Fitting a minibinder to a bacterial NifU domain

A phenylalanine on a helix near the start of the target chain marks this site, alongside a hydrophobic patch, cysteine-bearing loops and a lysine-rich strand. The target is a bacterial NIF system FeS cluster assembly NifU N-terminal domain-containing protein, and its partner is a 66-residue minibinder.

Target sequence: MHNPTVLDHFQNPRNAGELPPPAVTVEVTNPVCGDILRLSVLVEEGQLREARFKAKGCVASIACGSLLTELAIGKTLEEAGRVTAAEVAAGIGGLPPESGHASVLAEDAIKAALKAVPHEARRRQR

Starting binder: MTKEELKKALLERYGLYLDDDFIDYLIYERGVSYDEDVSEEENVKRFYKEAREMMKENLGWEDFPQ

The predicted pose of the binder on its target:
Amino acid sequence: MHNPTVLDHFQNPRNAGELPPPAVTVEVTNPVCGDILRLSVLVEEGQLREARFKAKGCVASIACGSLLTELAIGKTLEEAGRVTAAEVAAGIGGLPPESGHASVLAEDAIKAALKAVPHEARRRQR
Amino acid sequence: MTKEELKKALLERYGLYLDDDFIDYLIYERGVSYDEDVSEEENVKRFYKEAREMMKENLGWEDFPQ
Repeated sequence: MHNPTVLDHFQNPRNAGELPPPAVTVEVTNPVCGDILRLSVLVEEGQLREARFKAKGCVASIACGSLLTELAIGKTLEEAGRVTAAEVAAGIGGLPPESGHASVLAEDAIKAALKAVPHEARRRQR
Repeated sequence: MTKEELKKALLERYGLYLDDDFIDYLIYERGVSYDEDVSEEENVKRFYKEAREMMKENLGWEDFPQ
């Protein structure tokens, strides 16, 4: 049974959805269980202005996707690039060992999204 | 039908892996119950439909197997 923070993010996911272009949308999959996390990020002037997620999978993966959007919004690309699975797991209140892959999936999503951000969006402009 | 059998059926028939906590959520929060008056196949379909609705409504996921 998961802690209350996990259950809250699962039942009341934050920032659910997808963003249209020019936002970047990526999809990552856990090959063992088939969980999928789709992450959309809108980057302007080197900062993540918006993030939304869609998911198919277990409670922990959904909750970590929700928490990840909250961690990412407002960060610079550099700060978002430093988000780790451990930080996601801590932010969701801890994960049981059998669910540890959920926070890794979230880290994979943000890392993949940042690699896809176009150069124009990375620059701070006037 | 046990929870384990339900999870296996959901995976085999619909390609949808749900953990025990998701099944509990469907039962206790979304009100899905096993109906002994219909087939096991129909019960599995009911759980699948409700899980699909949760993920569509709350998570925007639309690419479910037919």

Every structure and change in binding here is computed, and none is measured. All mutations are in the binder, and each candidate is built from and compared with the best design so far.

Problem: Do F22Y and N58M weaken or strengthen predicted binding?

Solution: They weaken it, so the starting design stays. In binder helix 2, Phe22 lies against target Phe10, Gly57, Cys58 and Val59, a largely nonpolar surface that may not suit a hydroxyl. Binder Asn58, in helix 3, only grazes the target. The candidate cannot be placed reliably, leaving the cause uncertain.

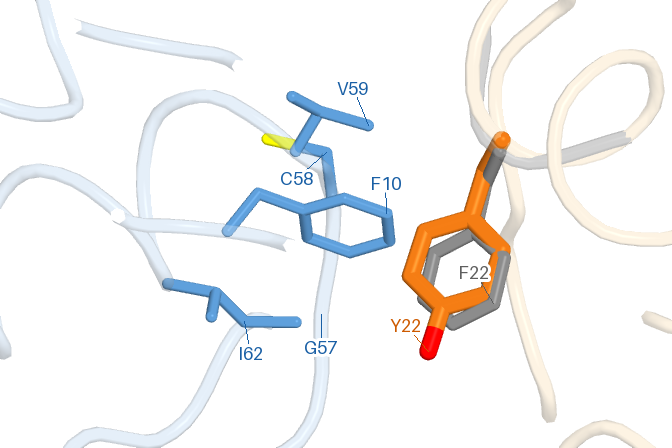
F22Y overlaid on the earlier pose, with the old side chain gray, the new one orange, and target residues including Phe10 and Val59 blue. The close-ups each come from a single predicted structure, whose polar contacts are dashed; the text follows the consensus of the predictions, so the two can differ.

Problem: Say what N58H and L59F do to the modelled interaction.

Solution: They tighten it greatly, and both are carried forward. In binder helix 3, Phe59 keeps leucine's contacts with target Pro13, Phe53, Ala55 and Ile62 and adds Ala16 and Lys54, suggesting that the ring fills this patch better. Binder His58 settles against target Pro13, which asparagine only brushed. Either mutation could contribute.

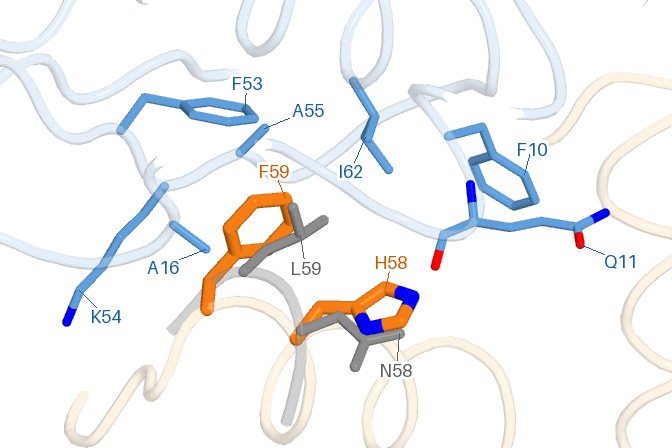
L59F and N58H near target Phe10, Ala16, Phe53 and Ile62.

Problem: Tell me whether the H58F, W61L candidate gains or loses predicted affinity.

Solution: It loses a great deal, and no dependable pose emerges. Binder Trp61, in the tail after helix 3, rests on target Arg38, Lys54 and Ala55 and hydrogen-bonds to the Ala55 backbone. Leucine's side chain cannot make that bond, though replacing binder His58 beside target Pro13 may also matter.

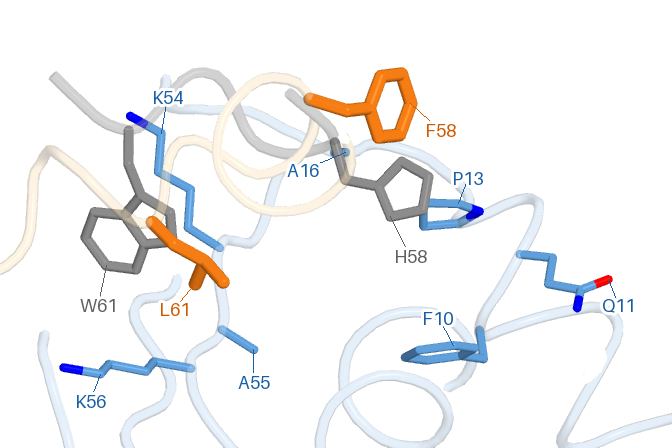
H58F and W61L near target Pro13, Lys54 and Ala55.

Problem: True or false: compared with the best design so far, G15W and M54K change predicted binding very little.

Solution: False; it deteriorates sharply, with no trustworthy placement. Tryptophan may crowd the binder loop that skims target Cys33 and Lys56, while lysine puts a charge where binder Met54, in helix 3, meets target Phe10.

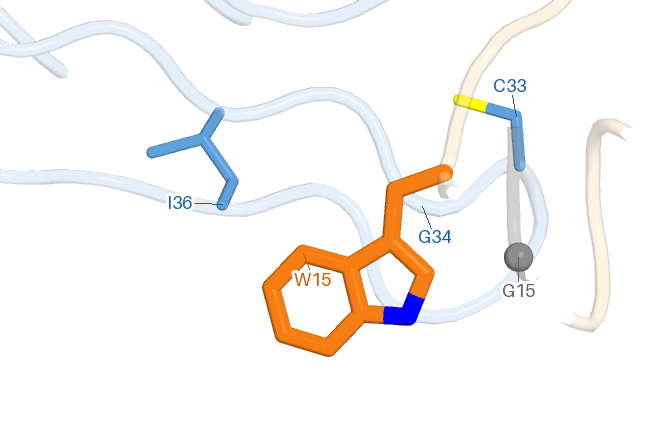
G15W beside target Cys33, Gly34 and Ile36.

Problem: Which direction does predicted binding move with G15A and Y17R?

Solution: Steeply downward. Binder Ala15 gains a backbone hydrogen bond to target Lys56, but binder Leu16 loses its contact there. Binder Arg17 touches target Cys33, whereas tyrosine touched Cys58. The loop may sit less well as a whole.

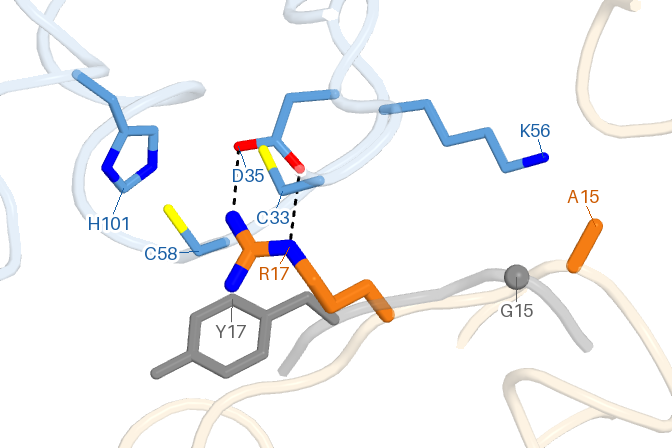
Y17R and G15A near target Cys33, Lys56 and Cys58.

Problem: Do G60N and F64L weaken or strengthen computed binding?

Solution: They weaken it severely, and the pose is unresolved. In the binder's tail, the Gly60 backbone hydrogen-bonds to target Lys54, and Phe64 leans on target Lys56. Glycine may allow a necessary turn, and a flat ring may cover lysine's hydrocarbon stem better than leucine does.

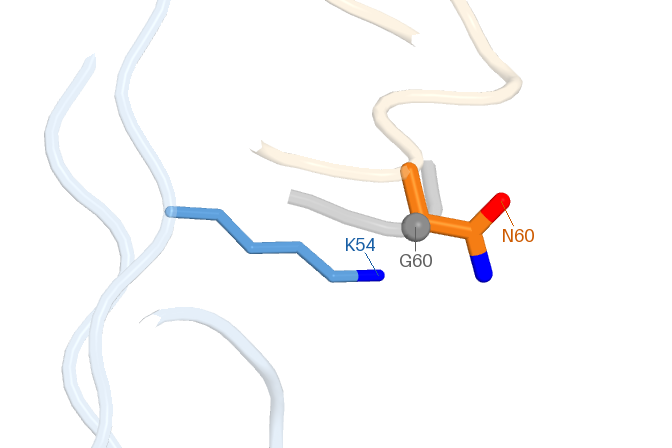
G60N beside target Lys54.

Problem: Say what Y25F and M54F do to the predicted interaction.

Solution: They loosen it greatly. Both new rings still touch target Phe10, and binder Phe25, in helix 2, still reaches target Gln11, so local contacts do not explain the drop. Elsewhere, binder Met55 loses target Ile62 and binder Pro65 loses target Ile36, which suggests a shifted fit.

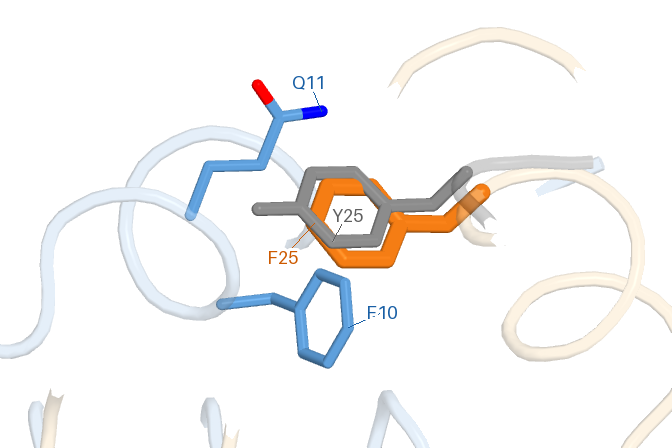
Y25F beside target Phe10 and Gln11.

Problem: Tell me whether the D19E, P65E candidate gains or loses modelled affinity.

Solution: It loses heavily and finds no clear seat. Binder loop residue Asp19 hydrogen-bonds to target His2 and touches Cys58 and Val59, where glutamate may be too long. Replacing binder Pro65 may slacken the tail where it meets target Ile36 and Lys56.

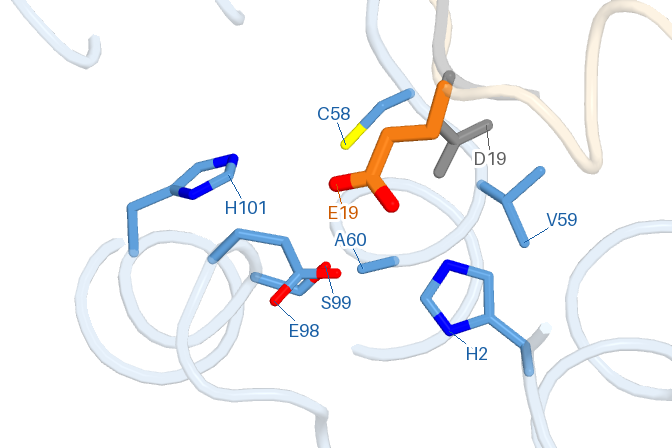
D19E overlaid on the earlier pose, near target His2, Cys58 and Val59.

Problem: True or false: D21H and F59D leave predicted binding about the same.

Solution: False; it becomes far worse, with no credible pose. Burying aspartate in the hydrophobic patch occupied by binder Phe59 is probably costly. Binder Asp21, in helix 2, also hydrogen-bonds to the backbone of target His2, and its replacement may not.

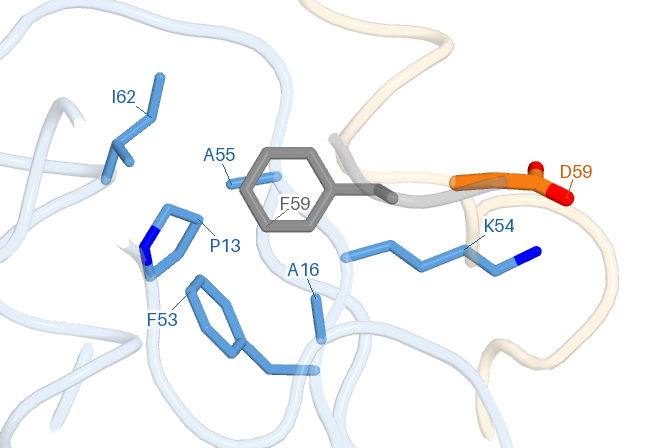
F59D overlaid on the earlier pose, among target Pro13, Phe53 and Ile62.

Problem: Which direction does computed binding move with L18V and F59L?

Solution: Far downward, and the placement is uncertain. Leucine presumably gives up the ring's extra reach, yet the starting binder docks with Leu59. That suggests a cost from L18V too, perhaps in loop shape, since binder Leu18 hardly reaches target Gly57.

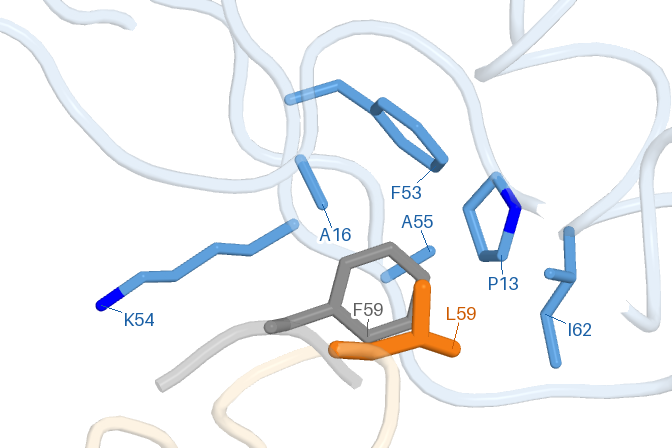
F59L among target Pro13, Ala16, Phe53 and Ile62.

Problem: Do F22Y and Y25F weaken or strengthen predicted binding?

Solution: They weaken it greatly. Binder Tyr22 keeps target Phe10 and Val59 but loses Cys58, while binder Phe25 keeps tyrosine's contacts. Binder Met55 and Phe59 both lose target Ile62. Each mutation has appeared in another losing pair, but neither is tested alone.

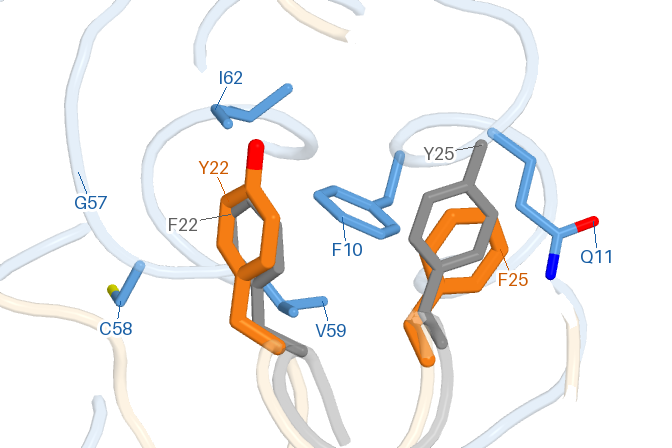
F22Y and Y25F near target Phe10, Gln11, Cys58 and Val59.

Problem: Say what D21M and M54W do to the modelled interaction.

Solution: They tighten it greatly, and both are carried forward. Binder Met21 gives up aspartate's hydrogen bond but still touches target His2 and adds Val6 and Val59, plausibly a better match for these nonpolar side chains. Binder Trp54 keeps the contact with target Phe10. Binder Gly15, Tyr17 and Asp19 gain hydrogen bonds to target Lys56, Cys58 and Val59 respectively, although Asp19 loses its bond to His2. The credit belongs to the pair.

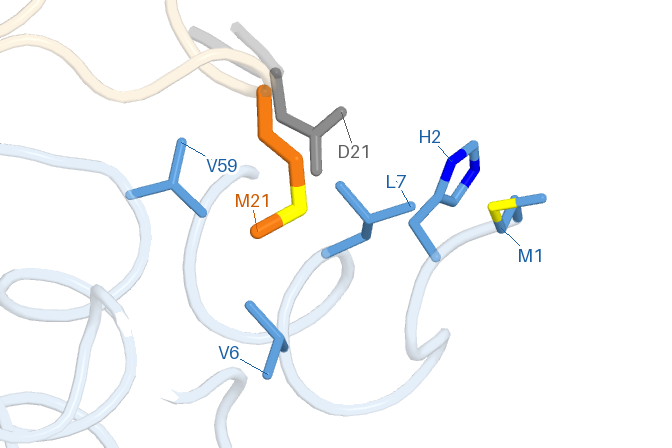
D21M near target His2, Val6 and Val59.

Problem: Tell me whether the W54L, P65E candidate gains or loses predicted affinity.

Solution: It suffers a large loss and has no convincing pose. Leucine offers target Phe10 less surface than tryptophan. Glutamate removes the rigid ring of binder Pro65, which may position the tail's backbone for its hydrogen bond to target Lys56.

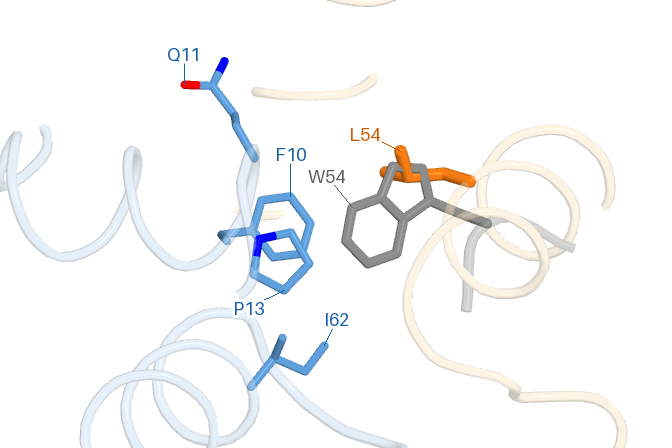
W54L near target Phe10, Gln11 and Pro13.

Problem: True or false: F59V and F64V change computed binding very little.

Solution: False; it falls sharply. Binder Val59 retains target Pro13, Phe53 and Ile62 and gains a backbone hydrogen bond with Ala55, but stops packing against Ala16, Lys54 and Ala55. Binder Val64 loses steady contact with target Lys56. Valine seems too small at one or both positions.

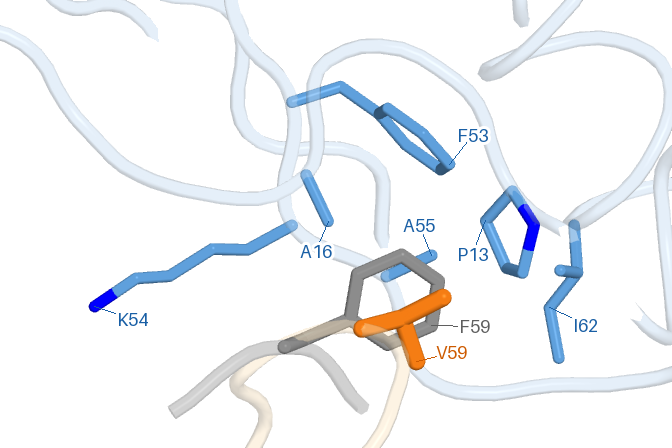
F59V among target Pro13, Phe53, Ala55 and Ile62.

Problem: Which direction does predicted binding move with Y14R and F64D?

Solution: Strongly downward, with no settled pose. Binder Tyr14, in helix 1, lies at the fringe of target Lys56, which could repel arginine. Aspartate might attract that lysine but sacrifices the packing of binder Phe64.

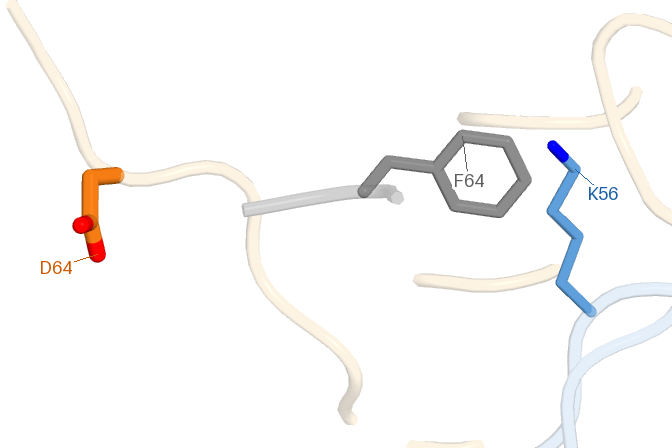
F64D overlaid on the earlier pose, beside target Lys56.

Problem: Do F22H and P65Y weaken or strengthen modelled binding?

Solution: They weaken it drastically, and the arrangement is unclear. Histidine may be too polar for the place binder Phe22 holds against target Phe10 and Val59, while tyrosine lacks proline's constraint on the tail.

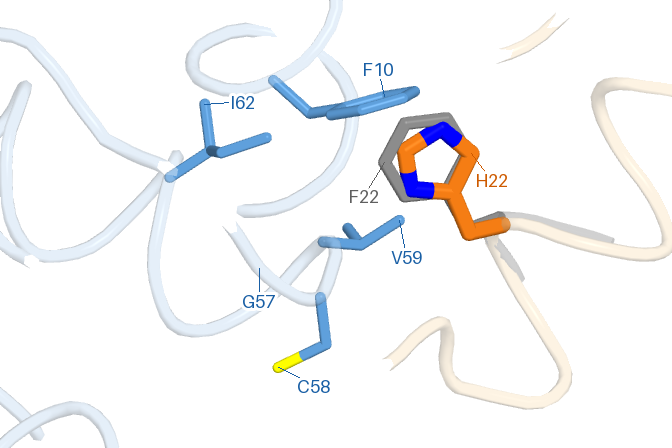
F22H near target Phe10, Cys58 and Val59.

The best design overall carries D21M, M54W, N58H and L59F. It is predicted to bind far better than the start, and its interface is modelled with confidence.

Final binder: MTKEELKKALLERYGLYLDDMFIDYLIYERGVSYDEDVSEEENVKRFYKEAREWMKEHFGWEDFPQ

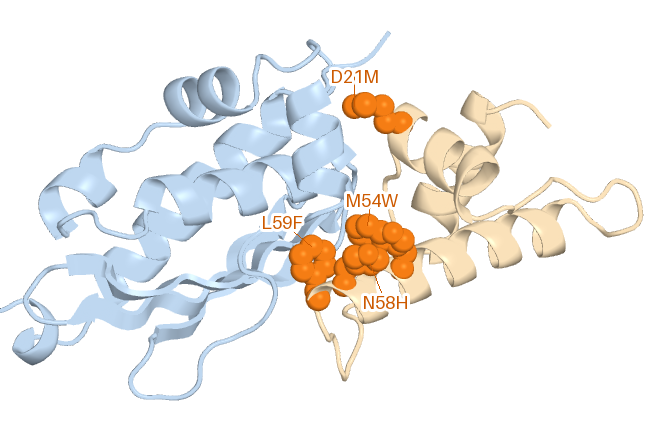
The final complex, with the target pale blue, the binder pale orange and the mutated side chains as orange spheres.

The predictions favor broad hydrophobic coverage of this target. Binder Phe59 fills the patch around target Pro13, Phe53 and Ile62, with binder His58 at its rim. Binder Phe22, Tyr25 and Trp54 gather aromatic rings around target Phe10, and binder Met21 extends a nonpolar chain to target Val6 and Val59. In the binder's loops, the predictions favor keeping Gly15, Tyr17 and Asp19 for hydrogen bonds involving the backbone, and Gly60, Trp61, Phe64 and Pro65 along the target strand bearing Lys54 and Lys56.

They disfavor smaller or charged residues at binder positions 59 and 64, more polar rings at 22, removal of the hydroxyl at 25, and replacement of the loop glycines or proline. Because the mutations all come in pairs, each preference at a single position remains an inference.